The target is a bacterial YCII-related domain-containing protein.

Target sequence: MQFIVIGRDGTDEGAMARRQAVRDNHLALAQKLKAEGKMLYAAALLDEEERMVGSAMFMEFEDRAALDAWLDVEPYIIGDVWRDIEVTQCKIPSFIKP

Starting minibinder: MEEELRRILREHLPDISEEDLEGIVEAAREAVRAGERDDRGIYEFFRKLGPNAYRLPEEARRRIREMIRAR

Co-folded model of the target and the binder:
Amino acid sequence: MQFIVIGRDGTDEGAMARRQAVRDNHLALAQKLKAEGKMLYAAALLDEEERMVGSAMFMEFEDRAALDAWLDVEPYIIGDVWRDIEVTQCKIPSFIKP
Amino acid sequence: MEEELRRILREHLPDISEEDLEGIVEAAREAVRAGERDDRGIYEFFRKLGPNAYRLPEEARRRIREMIRAR
């Protein structure tokens, strides 16, 4: 099953500091998920000043429960980086999928 | 639900204070109120659980999600 996951950062003054505080943990988990074929694409969302304000990810899991198991321990959720999370099931055309 | 949640939390977090334990239980109660479709309450629960989430095995976290969603 494929999903689009969009996390949007808080807009308060502490938001970037919270992102920075757990960034290494987030990237370590992302690298593991990519190696397992579960994180297909990922990008930081930028504002007009090129500051990071969120994340967008294309994910592939066996089922929704496997996606939930990831989000339970996602450092950007645990560390209060993403304050809005949207999960949408999707289908990536086979000629697009990496 | 609340009694089983306290039991799970005490089993895996034996050093948790009663104040912190009850705060997490309250977050679960609020998560049950949140909509079912967007899981916002579940994300807020895990945010409240904070680094303690890393001390729970995956099966325990799955059981907690099931209890919140089944409510």

All structures and binding effects described here are computed predictions, not measurements.

## Candidate 1

Does R65T give better predicted affinity than the starting design, our initial template? No, poorer. Binder Arg65 forms salt bridges with target Asp68 and Asp72, whereas threonine only grazes Asp72. This acidic patch probably favors a long, positive side chain.

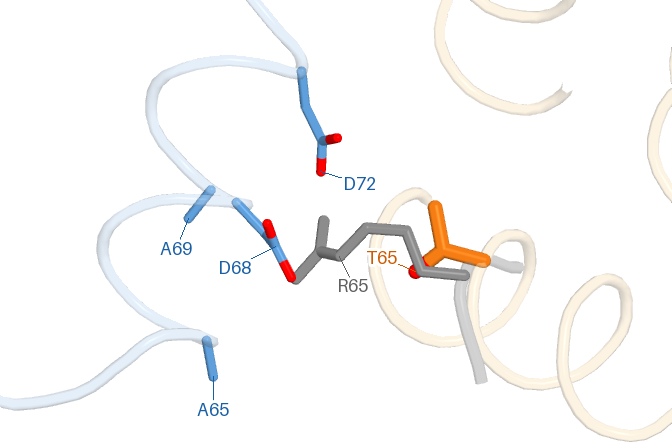
R65T is shown with the old side chain gray, the new one orange, and target Ala65, Asp68, Ala69 and Asp72 blue. Each close-up shows one of several predicted models, with close polar atoms joined by dashes; a bond that most other predictions lack is treated as absent in the text.

## Candidate 2

Is the R65Y variant predicted to bind more strongly? No, more weakly. Tyrosine lies against target Asp68, Ala69 and Asp72 and hydrogen-bonds to Asp72, but these contacts apparently cannot replace arginine's salt bridges.

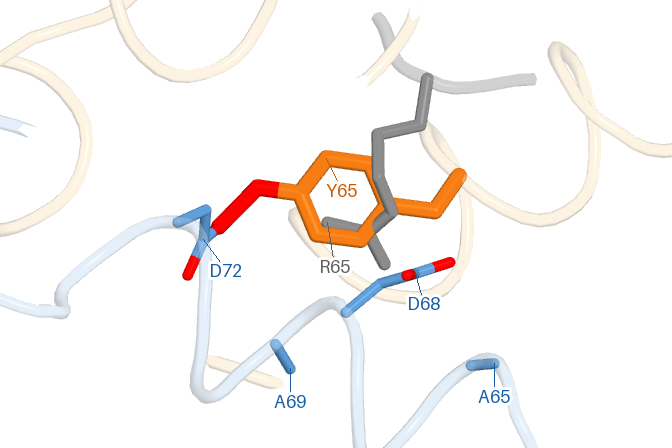
R65Y beside target Asp68, Ala69 and Asp72.

## Candidate 3

How does Y54R affect the computed favorability of binding? It goes down. Binder Tyr54 rests against target Val73 and Ile78 and hydrogen-bonds to the Val73 backbone. Arginine keeps only the Val73 packing, suggesting that the bond, the Ile78 contact or both matter.

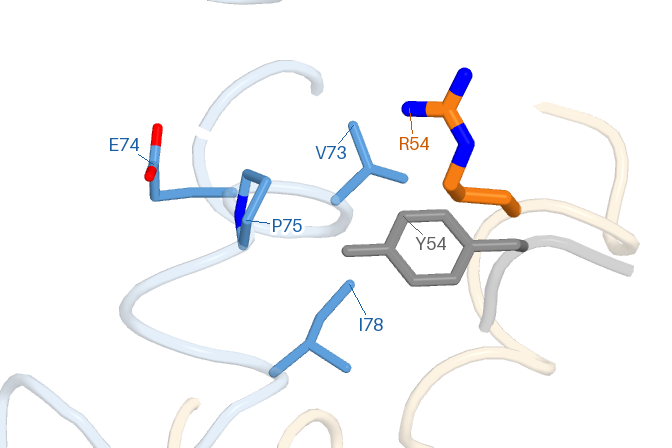
Y54R near target Val73 and Ile78.

## Candidate 4

Does R47E improve on the template's predicted affinity? No, it is far poorer. Binder Arg47 forms a salt bridge with target Asp80 and a hydrogen bond to the Trp82 backbone. With glutamate, no reliable complex emerges, plausibly because Asp80 repels the new negative charge.

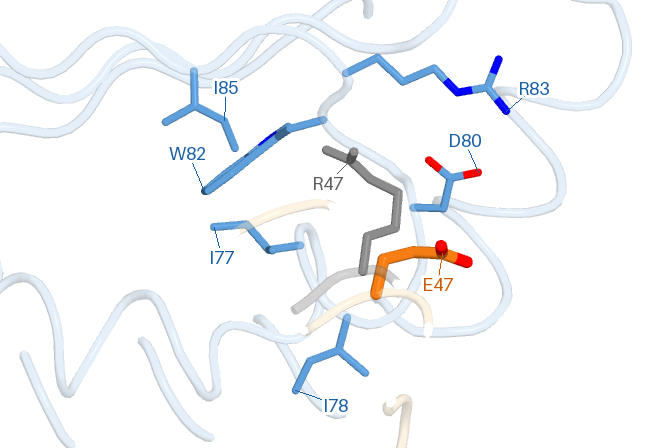
R47E with target Asp80 and Trp82.

## Candidate 5

Is the F46Y variant expected to bind more strongly? Yes, and it becomes the template. Binder Phe46 touches target Asp72, while tyrosine also reaches Leu71. Among other shifts, binder Tyr43 gains a hydrogen bond to target Arg64 and binder Pro51 meets target Ile78, so the benefit may be partly indirect.

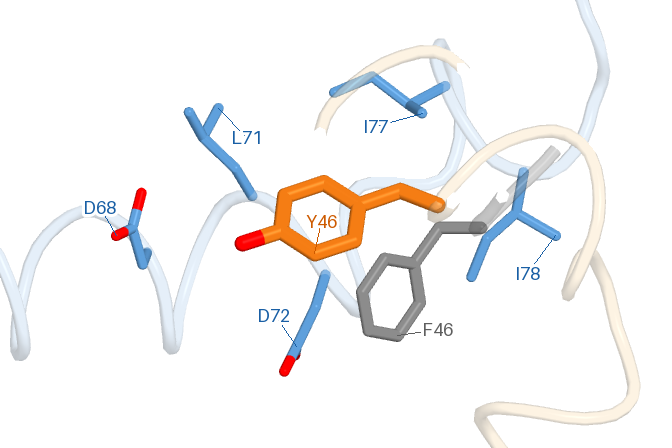
F46Y beside target Leu71 and Asp72.

## Candidate 6

What does A53I do to the predicted favorability of binding? It falls sharply. Binder Ala53 only brushes target Asp72 and Ile78. Isoleucine presses against Ile78, but the contacts just gained by binder Tyr43 and Pro51 disappear, suggesting that its bulk disturbs the fit.

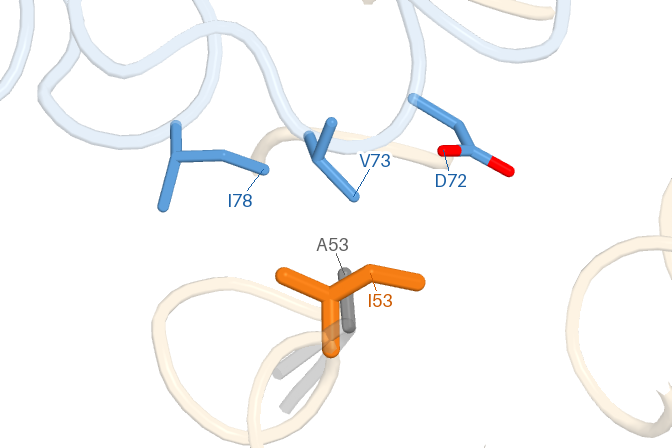
A53I near target Asp72, Val73 and Ile78.

## Candidate 7

Does Y43L give better modelled affinity than the template has? No, poorer. Binder Tyr43 contacts target Leu71 and Ile85 and hydrogen-bonds to Arg64. Leucine retains only Ile85, and may be too short to span this largely hydrophobic patch.

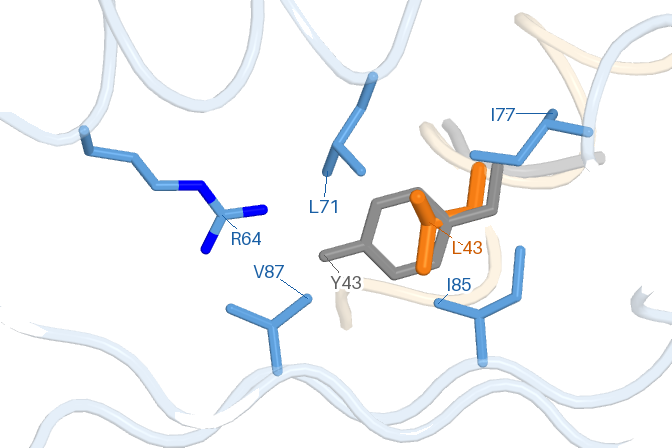
Y43L with target Arg64, Leu71 and Ile85.

## Candidate 8

Is the Y43W variant predicted to bind more tightly? No, more weakly. Tryptophan keeps target Leu71 and Ile85, adds Val87, and trades the Arg64 hydrogen bond for one to the Ile85 backbone. These broader contacts do not readily explain the decline.

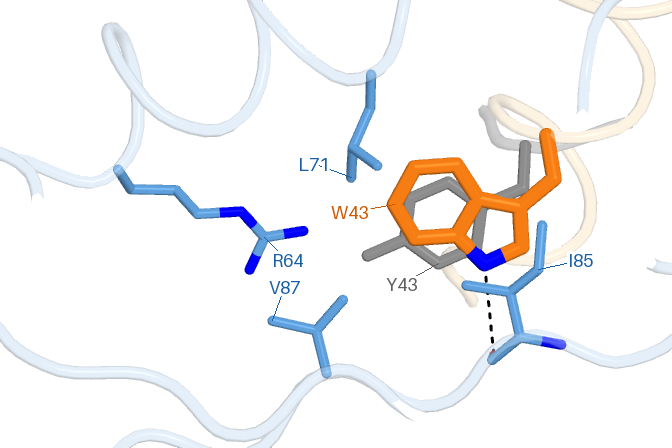
Y43W among target Arg64, Leu71, Ile85 and Val87.

## Candidate 9

How does Y46R affect the computed favorability of binding? It goes up, and Arg46 enters the template. Arginine preserves tyrosine's contacts with target Leu71 and Asp72, reaches Ile77, and forms a salt bridge with Asp72. These gains seem to outweigh binder Arg61 losing its own bridge to that aspartate and binder Tyr43 losing its hydrogen bond.

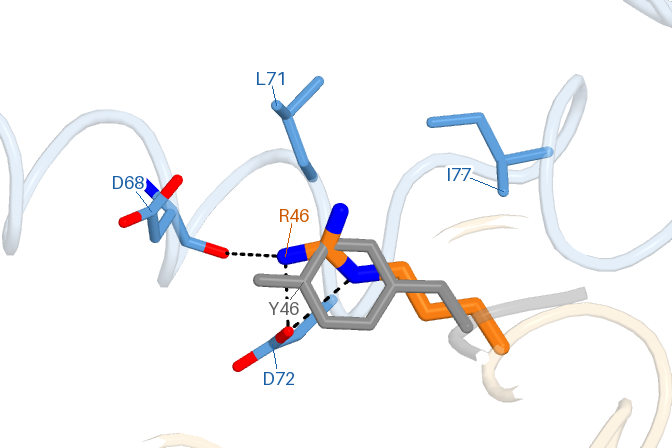
Y46R beside target Leu71, Asp72 and Ile77.

## Candidate 10

Does A53L improve predicted affinity? No, it is much poorer. Alanine sits lightly against target Asp72 and Ile78, whereas the leucine variant cannot be placed reliably. Together with A53I, this suggests there is little room at binder position 53.

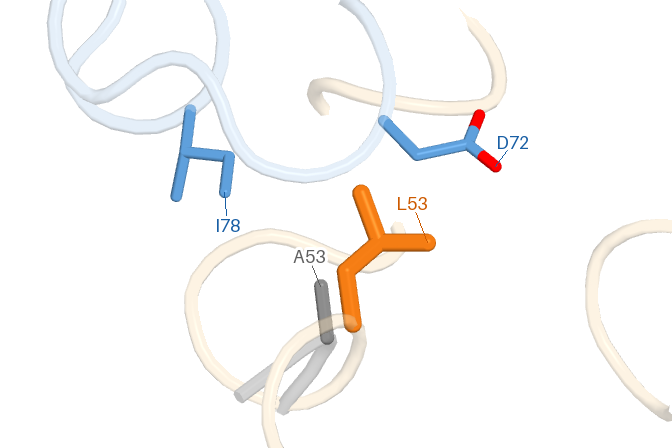
A53L near target Asp72 and Ile78.

## Candidate 11

Is the D39E variant predicted to bind more strongly? No, it appears comparable, so the template keeps Asp39. The longer glutamate turns a glancing contact with target Arg64 into a salt bridge. The cost of shedding water and ordering a flexible side chain may cancel that attraction.

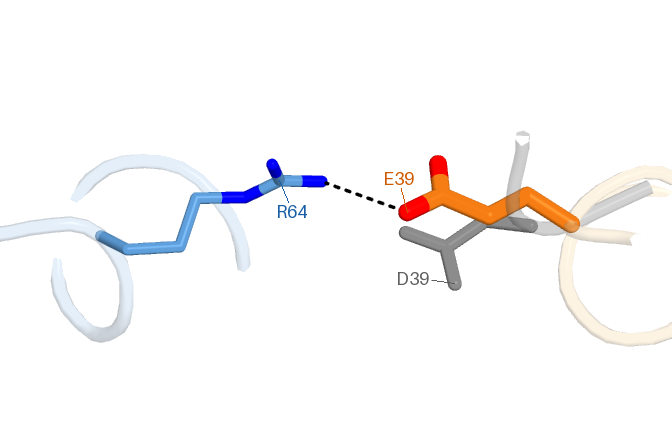
D39E beside target Arg64.

## Candidate 12

What does R46I do to the modelled favorability of binding? It rises, and Ile46 joins the template. Isoleucine gives up the salt bridge and the contact with target Leu71, still touches Asp72 and Ile77, and adds Ile78. Covering these target isoleucines with a nonpolar side chain may be worth more than the charge pair.

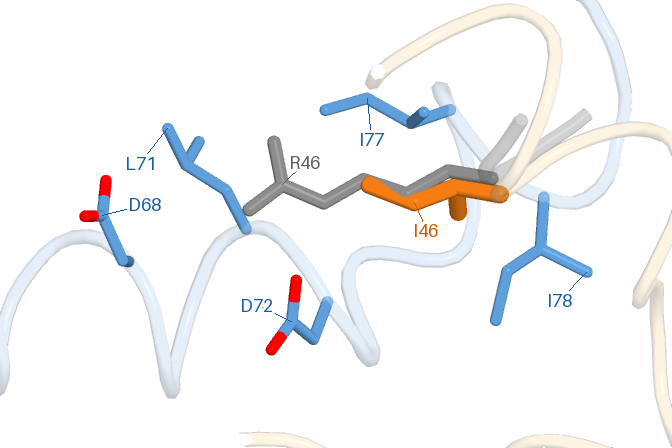
R46I among target Leu71, Asp72, Ile77 and Ile78.

## Candidate 13

Does Y54F give better predicted affinity than the template has? No, poorer. Phenylalanine still rests against target Val73 and Ile78 but lacks the hydroxyl that bonds to the Val73 backbone. Y54R also loses that bond, supporting the inference that it matters.

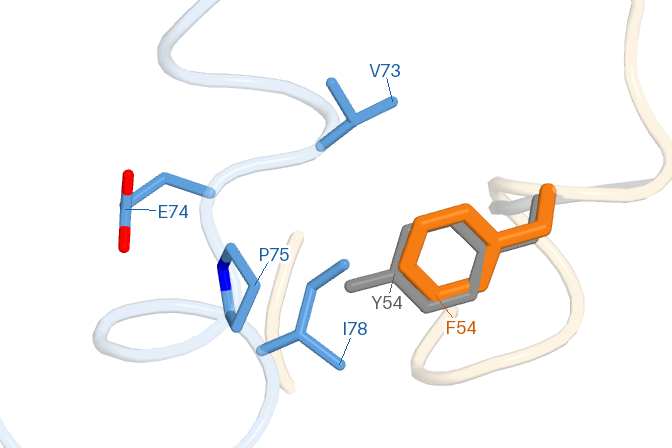
Y54F with target Val73 and Ile78.

## Candidate 14

Is the R61K variant expected to bind more strongly? No, far more weakly. Binder Arg61 lies against target Val73, while lysine contacts Asp72 instead. Binder Ile46 also loses target Ile78, although binder Arg69 regains a salt bridge with target Asp68. Charge alone seems insufficient here, but the contacts do not fully explain so large a drop.

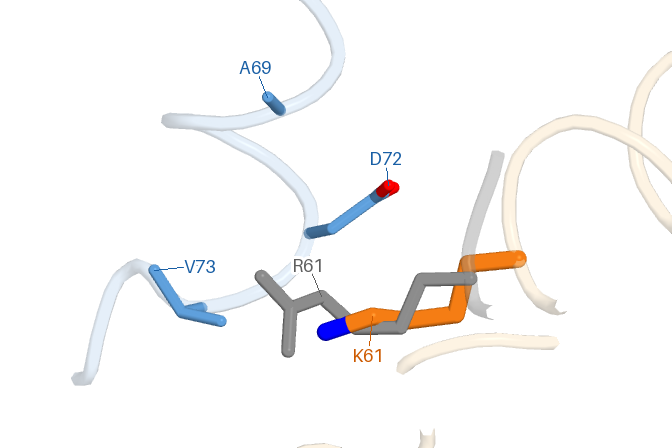
R61K near target Ala69, Asp72 and Val73.

## Candidate 15

How does R47E affect the computed favorability of binding in the Ile46 template? It drops steeply. Binder Arg47 still engages target Asp80 and the Trp82 backbone in this template, and reversing its charge again yields no dependable binding arrangement.

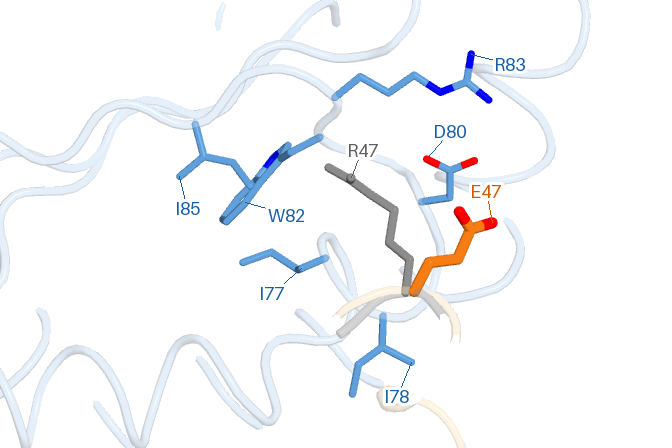
R47E overlaid on the template's pose, beside target Asp80 and Trp82.

## Candidate 16

Does Y43Q improve predicted affinity? No, it lowers it. Binder Tyr43 now touches target Ile77 and Ile85, and glutamine keeps only Ile85. Binder Ile46 also loses target Ile78. Since this template lacks the hydrogen bond to target Arg64, tyrosine's advantage may lie in the fit of its ring.

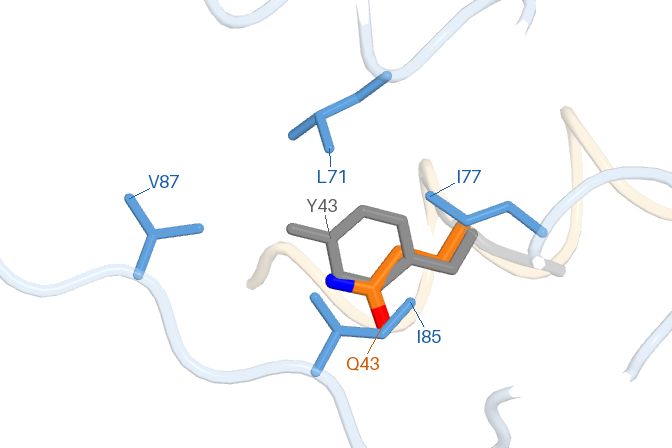
Y43Q with target Ile77 and Ile85.

## Candidate 17

Is the G50M variant predicted to bind more strongly? No, far more weakly. Gly50, in a binder loop, skims target Ile78, and methionine leaves the complex without a trustworthy structure. Crowding or a loss of glycine's backbone freedom could be responsible.

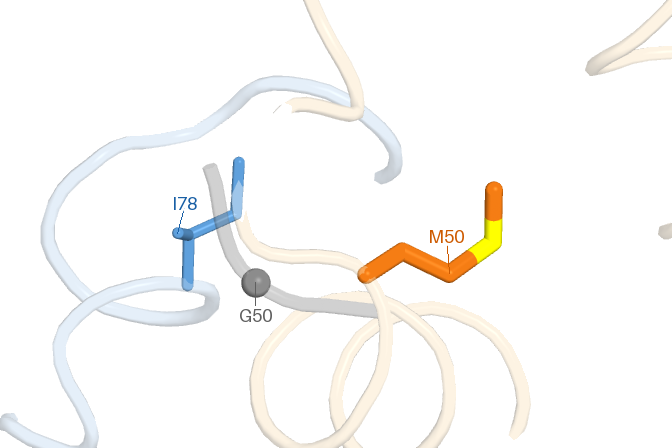
G50M overlaid on the template's pose, near target Ile78.

## What the target wants

The best design is candidate 12: MEEELRRILREHLPDISEEDLEGIVEAAREAVRAGERDDRGIYEFIRKLGPNAYRLPEEARRRIREMIRAR

Its only net mutation is F46I, reached through tyrosine and arginine, and it is predicted to bind far better than the starting design.

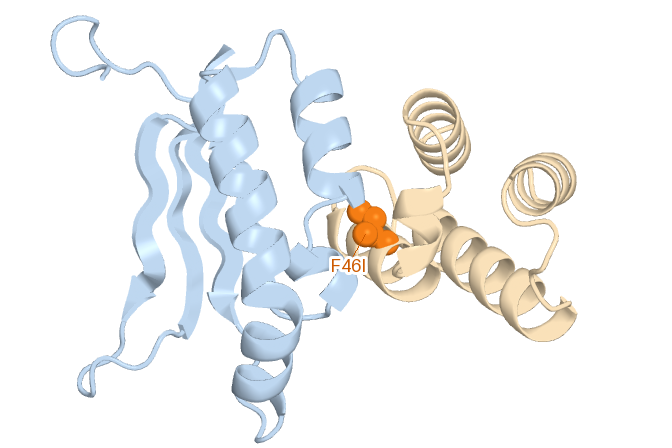
The final complex has the target pale blue, the binder pale orange and the F46I side chain as orange spheres.

The predictions favor a binder that covers the target's hydrophobic residues with well-fitted side chains. Isoleucine does best of those tried at binder position 46, against target Ile77 and Ile78. Tyrosine is preferred at 43, against target Ile77 and Ile85, and at 54, where its hydroxyl reaches the target's Val73 backbone.

They also favor arginine at binder position 47 for target Asp80 and the Trp82 backbone, at 65 for target Asp68 and Asp72, and at 61 against target Val73. Either acidic residue serves at binder position 39, opposite target Arg64.

The binder changes most worth avoiding, given their large predicted costs, are a negative charge at 47, lysine at 61, and bulky replacements for Gly50 or Ala53.